Fitting an antibody to an integrase core domain

How does an antibody grip a surface where greasy side chains lie beside a loop offering little but polar groups and backbone? Nonpolar patches call for matching shapes, while backbone needs precisely placed hydrogen bonds. That is the problem posed by this integrase core domain-containing protein from Bacilli.

Target: MSVLVSDLTYVKVGNRWNYICFLIDLYNREIVGYSIGEKKDAALVQRAFASVKYPLGQVKVFHTNRGSEFKNVGIDELLSKYKIKRSLSQKGDPYDNAVAEATFKILKKVV

Starting antibody Fv: VH: EVQLVESGGGLVKPGGSLRLSCAASGYFFLTFQIHWVRQAPGKGLEWIGYILPIIDEIHYNEKFKTRFTISVDKAKNSAYLQMNSLRAEDTAVYYCTREREPQGGFLYWGQGTLVTVSS VL: DIQMTQSPSSLSASVGDRVTITCRASEDIDDELAWYQQKPGKVPKLLIYDADTLETGVPSRFSGTGSGTDYTLTISSLQPEDVATYFCQQYKSFPTTFGQGTKLEIK

Structure prediction before any mutation:
């Protein structure tokens, strides 16, 4: 579990829309942690990290988009604590293809 | 194209049990609620409950909560309705449904499966 | 639970007539109401959601109006293919509930 990728999706829980933040091991494309909440914020991402049952010390890179829920001081401190390097998506980023494929695999299980 | 296909209906005696299946395709199974609704012959529609597969969040109509159980098999992209202690009044066509995105009523319906509870 | 009461229970009308079906909720449902058409031997089809919005592919002769507790489905000029049972549904709160249905026939 060297590279974790993360993204948010919007899901309906009961009659209320919530964000789900999930953390994906890029190598095996499995969800290793997730969190749900009504707010799109750093706390949501922090709870997703807290849900991971595997040692975070093995993680070297955390790859996300540039959303404020990921790019903030709270997440900076979390990544610094575990010595995880931040990687942010940009046009042509080699991780973006892998993120799209991993997200597609999980979200397209129905097909 | 979103498709929902129910199966497992049939004739069962009062007090018996039956498990219905709903096979889903053409959409992201994990992130959408899948609902169960029934219709007794010549009657209206009655909501049973839903499951949100990604977190196994289930909501039942209290009328059915003690006898019916909703579950999923994420590997098969399928939802199930386990019905126990069946009664004559449970005779109905059973549908699985999915809501319109982002909101609204039930846009997607399976063809239904008939459950008949009779001696 | 929110009870949905439809009126009338059945209706017979001629081709070209204006048809009105009403649905009353036992409490305010804030326009979170859908209308369905179910033809004999077929599954329900969503016609209208959010009280007044036509689903894609639904003929423009169908319309929805209303607010609060009182909602109306109108067919402006009845066609032979509109023979069906019509249901309303509230989705404001769980359990989501349906009206008992209105059976529409051609004279």
């Amino acid at each position: 579990m060297s590279v974790l990728v993360s993204d948010l999706t919007y899901v309906k829980v009961g009659n209320r829309w919530n964000y789900i933040c999930f953390l994906i091991d890029l190598y095996n494309r499995e969800i290793v942690g997730y969190s749900i909440g009504e707010k799109k914020d750093a706390a949501l991402v922090q709870r997703a990290f807290a849900s991971v049952k595997y040692p975070l010390g093995q993680v070297k890179v955390f790859h996300t988009n540039r959303g404020s829920e990921f790019k903030n001081v709270g997440i900076d401190e979390l990544l610094s604590k575990y010595k995880i390097k931040r990687s942010l998506s940009q046009k042509g980023d080699p991780y973006d293809n892998a993120v799209a494929e991993a997200t597609f695999k999980i979200l397209k299980k129905v097909v | 194209e979103v498709q929902l296909v129910e199966s497992g209906g049939g004739l069962v005696k009062p007090g018996g049990s039956l498990r219905l299946s709903c096979a889903a395709s053409g959409y992201f199974f994990l992130t959408f609620q899948i609902h169960w609704v029934r219709q007794a012959p010549g009657k209206g529609l009655e909501w049973i409950g839903y499951i949100l597969p990604i977190i196994d969040e289930i909501h039942y109509n209290e009328k059915f909560k003690t006898r019916f159980t909703i579950s999923v098999d994420k590997a098969k992209n399928s939802a199930y309705l386990q019905m126990n202690s069946l009664r004559a009044e449970d005779t109905a066509v059973y549908y699985c449904t999915r809501e319109r995105e982002p909101q609204g009523g039930f846009l997607y319906w399976g063809q239904g499966t008939l459950v008949t509870v009779s001696s | 639970d929110i009870q949905m009461t439809q009126s009338p229970s059945s209706l017979s009308a001629s081709v070209g007539d204006r048809v009105t079906i009403t649905c009353r909720a036992s409490e305010d449902i804030d326009d979170e109401l859908a209308w369905y058409q179910q033809k004999p031997g077929k599954v329900p089809k969503l016609l209208i959601y959010d009280a007044d919005t036509l689903e894609t592919g639904v003929p423009s002769r169908f319309s929805g109006t209303g607010s609060g507790t009182d909602y109306t489905l109108t067919i402006s000029s009845l066609q032979p293919e509109d023979v069906a049972t019509y249901f309303c549904q509230q989705y404001k709160s769980f359990p989501t509930t349906f009206g008992q249905g209105t059976k529409l026939e051609i004279k």

Every structure and binding outcome here is computed, reflecting how a predictive model judges the interface, and none is measured. H: and L: mark the antibody's heavy and light chains, each numbered sequentially, and target residues have no prefix. Each step is compared with the parent sequence, the best design up to that point.

The opening step combines H:Phe28→Gly, H:Glu57→Trp and L:Tyr91→Arg, and predicted affinity decreases sharply. In the parent, H:Phe28 rests against Leu107, while the other two only graze the Val13–Asn15 stretch. The variant has no reliable pose, so the contacts cannot single out a cause.

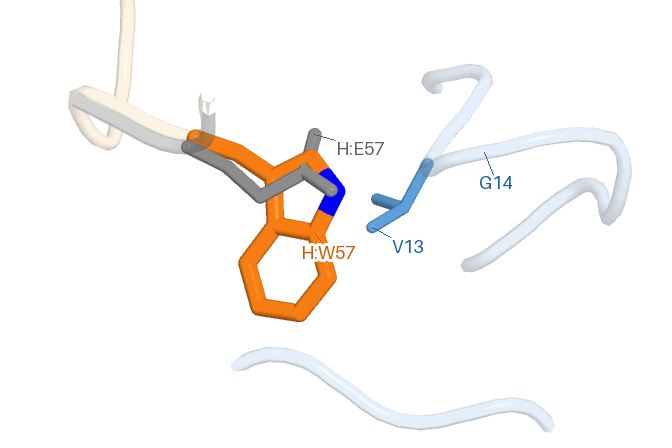
H:Glu57→Trp near Val13 and Gly14, overlaid on the parent's pose, with the old side chain gray, the new one orange and target residues blue. These views use one predicted model apiece and draw its polar contacts as dashes; the text follows the consensus of the predictions, so the two can differ.

H:Gln33→Ser, in the first heavy-chain loop, is predicted to bind far worse. The glutamine hydrogen-bonds to the backbone of Lys12 and Gly14, and with serine no convincing pose emerges. Serine is polar but probably too short to reach.

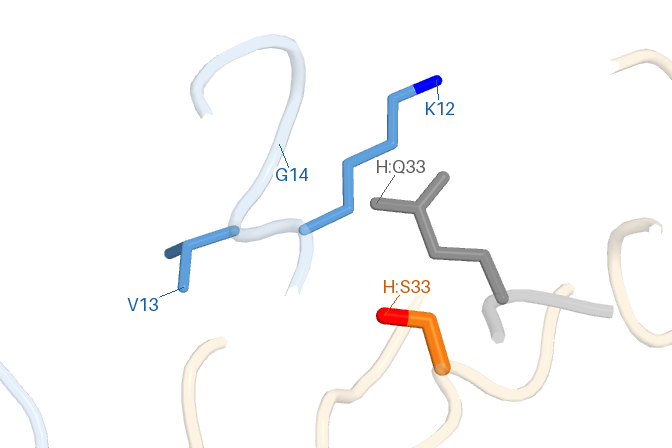
H:Gln33→Ser beside Lys12, Val13 and Gly14.

With H:Glu57→Gln, predicted affinity holds steady. The neutral amide settles against Val13, which the glutamate only brushed, and framework residue H:Asn77 picks up Lys109. The parent stays.

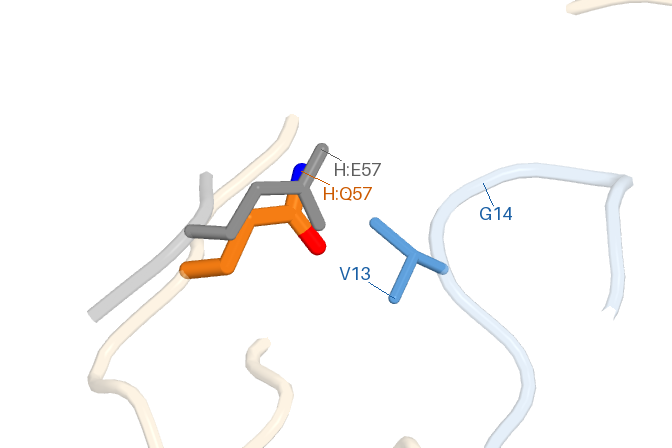
H:Glu57→Gln beside Val13 and Gly14.

H:Gln33→Leu comes out far behind in the prediction, with no dependable pose. Leucine has roughly glutamine's bulk, but its side chain cannot hydrogen-bond. Together with serine, this suggests that the Lys12 and Gly14 backbone needs both reach and polarity.

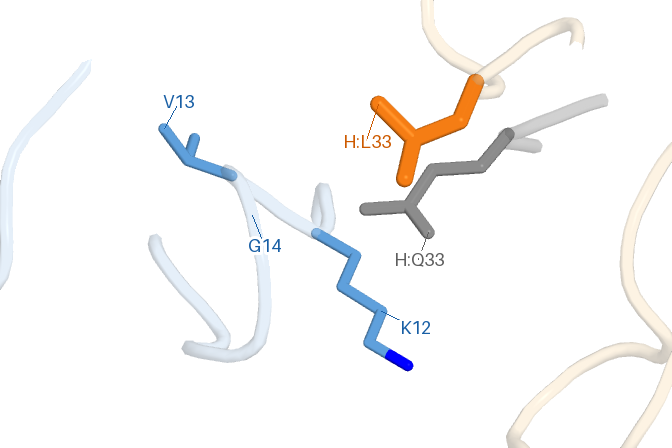
H:Gln33→Leu beside Lys12, Val13 and Gly14.

H:Tyr50→Gln, L:Ser93→Tyr and L:Phe94→His together come out level in the prediction. Glutamine preserves tyrosine's hydrogen bond to the Gly14 backbone, histidine covers Gly14 and Asn15 as phenylalanine did, and L:93 still only skims Asn15. The replacements seem to do the same jobs, and none is kept.

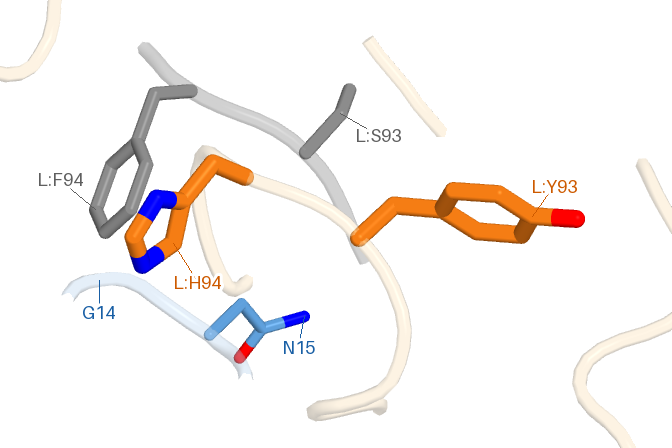
L:Phe94→His and L:Ser93→Tyr beside Gly14 and Asn15.

Next is H:Thr31→Ile, and predicted affinity increases. Both residues lie against Val11, on a target strand. Isoleucine keeps threonine's branched shape but trades the hydroxyl for more hydrocarbon, which likely suits this nonpolar neighbor. The swap joins the parent sequence.

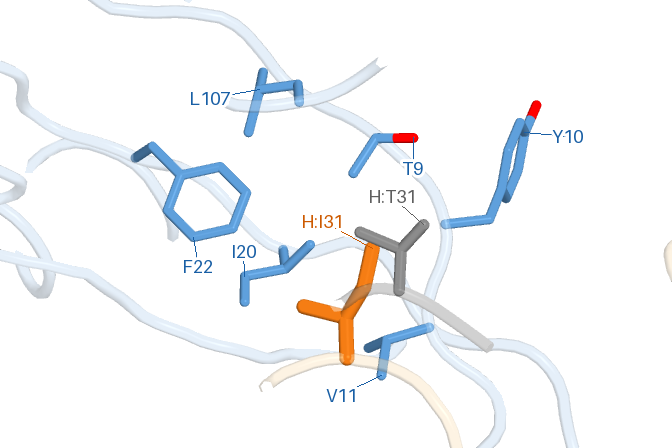
H:Thr31→Ile among Thr9, Tyr10, Val11, Ile20, Phe22 and Leu107.

The combination of H:Ile31→Leu, L:Tyr91→Leu and L:Phe94→Gly is predicted to bind worse. H:Leu31 reaches Ile20 as well as Val11, but L:91 loses its faint touch on Asn15, and glycine leaves no ring to cover Gly14 and Asn15. That missing ring is a plausible cause, though this step does not isolate it.

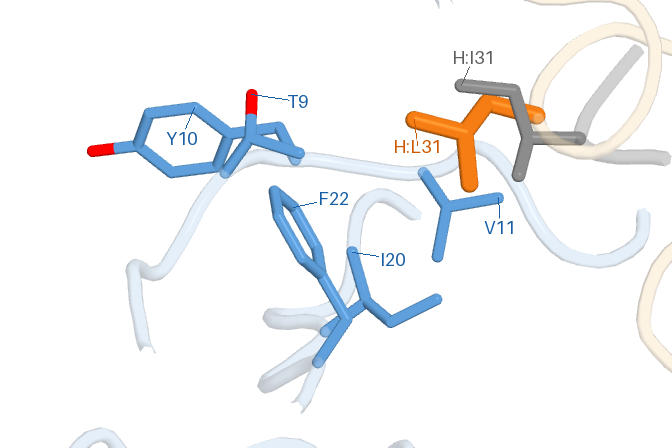
H:Ile31→Leu near Val11, Ile20 and Phe22.

H:Tyr27→Glu leaves predicted affinity about where it was. The tyrosine hardly meets Val110, whereas glutamate forms a salt bridge with Lys108, and neighboring residues engage Val111. Meanwhile H:Phe28 leaves Phe22 and H:Ile54 leaves Ile20. The gains and losses may cancel, and the parent is unchanged.

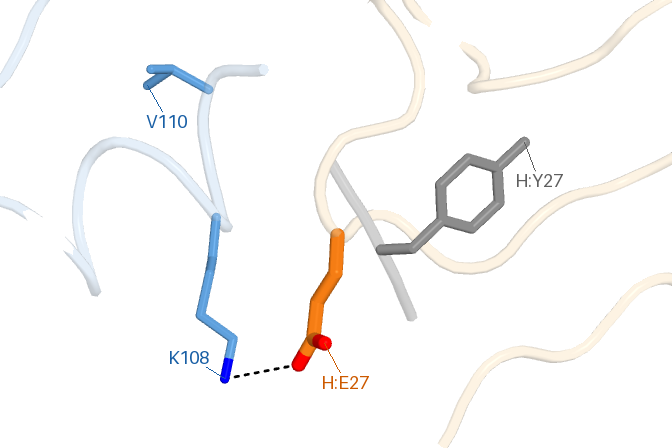
H:Tyr27→Glu near Lys108 and Val110.

A step with H:Ile55→Glu, H:Glu57→Gln and L:Thr96→Asn comes out ahead in the prediction. In the second heavy-chain loop, isoleucine's loose contact gives way to a glutamate that hydrogen-bonds to Tyr34 and lies against both Tyr34 and Ile36. The H:Pro102 backbone also gains a bond to Trp17. H:57 remains peripheral and L:96 has no lasting contact, so H:Glu55 is the likeliest contributor, though it is not tested alone. All three swaps carry forward.

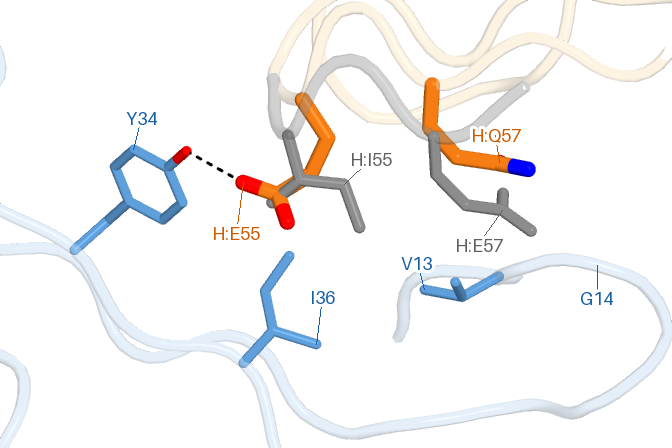
H:Ile55→Glu and H:Glu57→Gln near Val13, Gly14, Tyr34 and Ile36.

For H:Gly26→Ser, H:Tyr27→Phe and H:Tyr50→Phe, the prediction is a tie. H:26 loses its backbone bond to Val110, H:Phe27 just brushes Leu107, and H:Phe50, lacking a hydroxyl, leans on Gly14 instead of bonding to it. New hydrogen bonds from H:Gln57 to Gly14 and from the L:Tyr91 backbone to Asn15 may compensate. The parent stands.

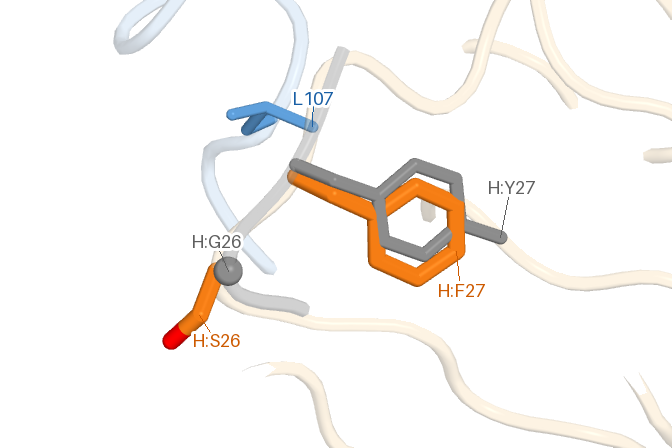
H:Tyr27→Phe and H:Gly26→Ser near Leu107, with the old binder overlaid on the new pose.

H:Gly26→Leu, H:Phe28→Pro and H:Pro102→Glu are predicted to bind about as well as the parent, and are not adopted. The backbone bonds to Val110 and Trp17 disappear, and proline only grazes the helix where phenylalanine nestled among Phe22, Ile31, Ile106 and Leu107. The contacts do not explain why this costs so little.

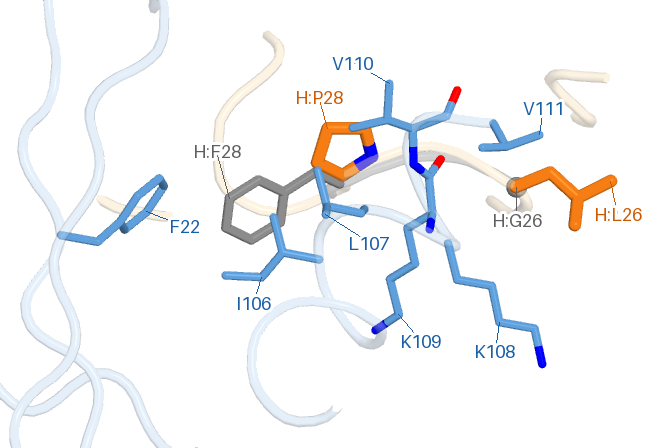
H:Phe28→Pro and H:Gly26→Leu near Phe22 and the Ile106–Val111 stretch.

Predicted affinity decreases steeply with H:Phe28→Trp, H:Ile31→Leu and H:Leu52→Ile. Tryptophan keeps Phe22 and Leu107 but trades the target's Ile31 and Ile106 for Lys108. H:31 shifts from Val11 to Ile20 and Phe22, and H:52 from Val11 to Val13. Both thus abandon Val11, which suggests that shape matters here as well as greasiness, although no single swap can be blamed.

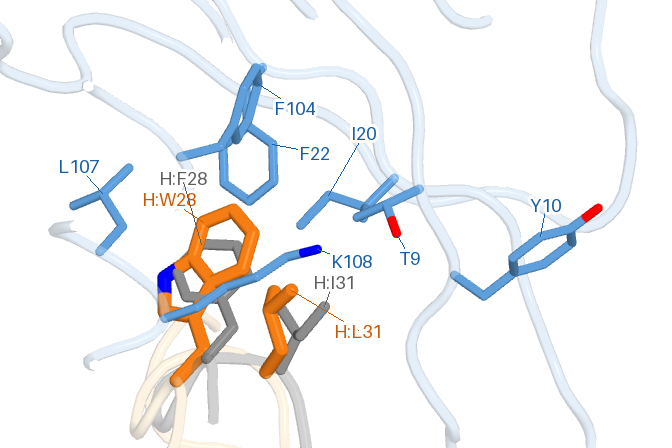
H:Phe28→Trp and H:Ile31→Leu near Ile20, Phe22, Leu107 and Lys108.

H:Glu55→Ile, H:Gln103→Asp and L:Phe94→Gly come out behind in the prediction. Restoring isoleucine removes the Tyr34 hydrogen bond and loosens contact with Ile36, while H:103 stays at the fringe of Trp17. Glycine bonds to Asn15 through its backbone but cannot replace the ring's coverage. Either the H:55 or the L:94 change could account for the decline.

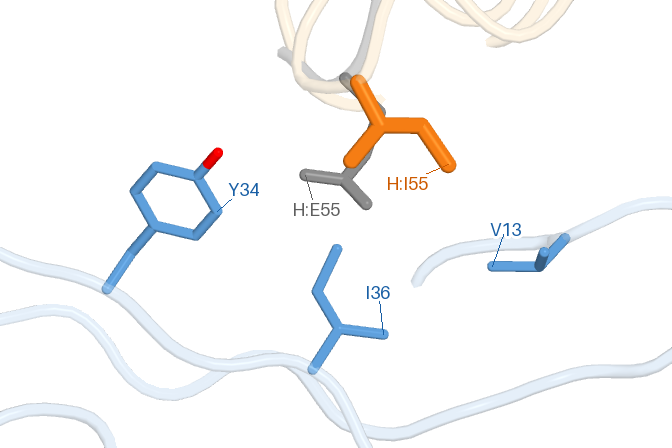
H:Glu55→Ile near Val13, Tyr34 and Ile36.

The variant with H:Ile54→Leu, L:Tyr91→Trp and L:Phe94→Asn is predicted to bind much worse. Leucine still touches Tyr34 but loses Ile20 and the backbone hydrogen bond to Tyr34, perhaps because it branches differently. Tryptophan makes only glancing contact with Lys12 and Asn15, and asparagine gives up the ring's hold on the loop.

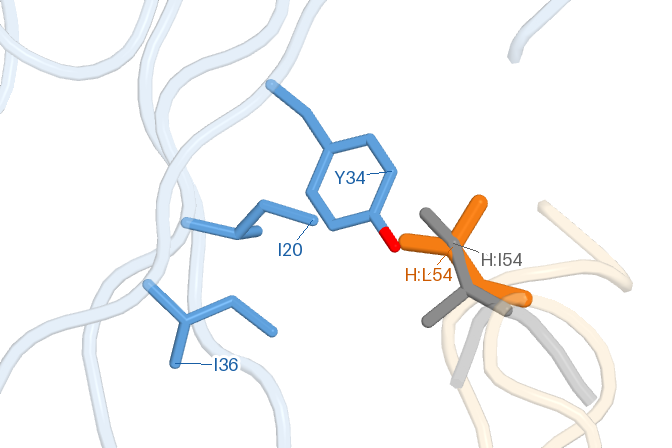
H:Ile54→Leu near Ile20, Tyr34 and Ile36.

With L:Phe94→Asn alone, predicted affinity decreases. Asparagine scarcely reaches Asn15, and the hydrogen bonds from H:Tyr50 to Gly14 and from L:Lys92 to Asn15 also go. A flat ring here probably steadies the whole loop contact. The drop is smaller than in the previous step, suggesting that the other swaps there add a cost.

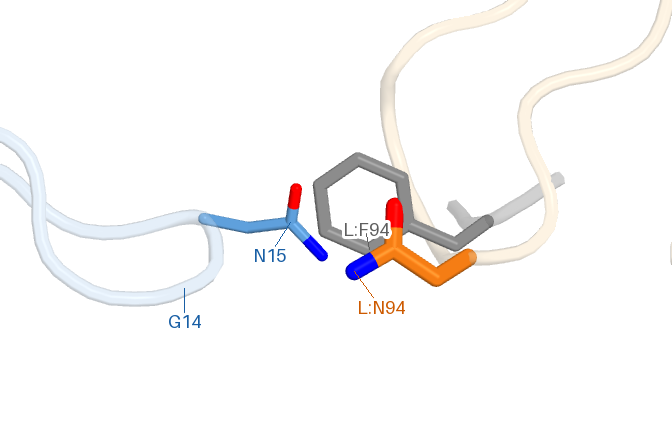
L:Phe94→Asn beside Gly14 and Asn15.

The best design overall carries H:Thr31→Ile, H:Ile55→Glu, H:Glu57→Gln and L:Thr96→Asn. It is predicted to bind far better than the start, with moderate confidence in the modelled interface.

Final sequence: VH: EVQLVESGGGLVKPGGSLRLSCAASGYFFLIFQIHWVRQAPGKGLEWIGYILPIEDQIHYNEKFKTRFTISVDKAKNSAYLQMNSLRAEDTAVYYCTREREPQGGFLYWGQGTLVTVSS VL: DIQMTQSPSSLSASVGDRVTITCRASEDIDDELAWYQQKPGKVPKLLIYDADTLETGVPSRFSGTGSGTDYTLTISSLQPEDVATYFCQQYKSFPNTFGQGTKLEIK

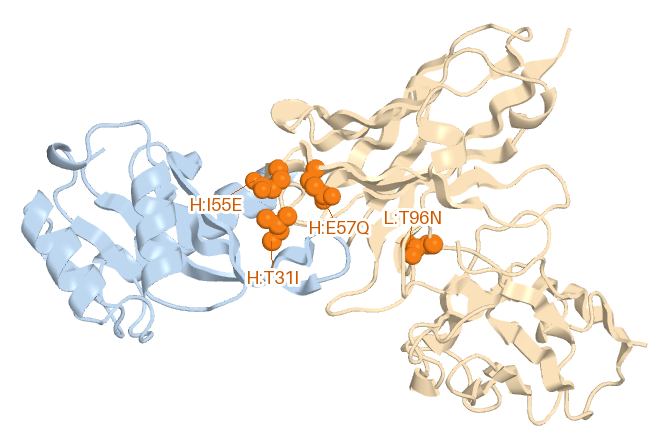
The final complex, with the target pale blue, the binder pale orange and side chains that differ from the start as orange spheres.

At the target's Lys12–Asn15 stretch, the predictions favor a long, polar glutamine at H:33 for the backbone and a ring at L:94 over Gly14 and Asn15. The H:Glu99 salt bridge to Lys12 accompanies these but is never varied. On the nonpolar strands, they favor isoleucine at H:31 against Val11 and, less certainly, H:Leu52 beside it, H:Ile54 on Ile20 and H:Glu55 bonding to Tyr34. H:Phe28 fills the patch between strands and helix, though a variant with proline there holds level.

The predictions argue against serine or leucine at H:33 and asparagine at L:94. Glycine at L:94, glycine or tryptophan at H:28, and leucine at H:31 or H:54 are also suspect, but only from combined swaps. Extra contacts at H:27 or H:57 bring no predicted gain by themselves.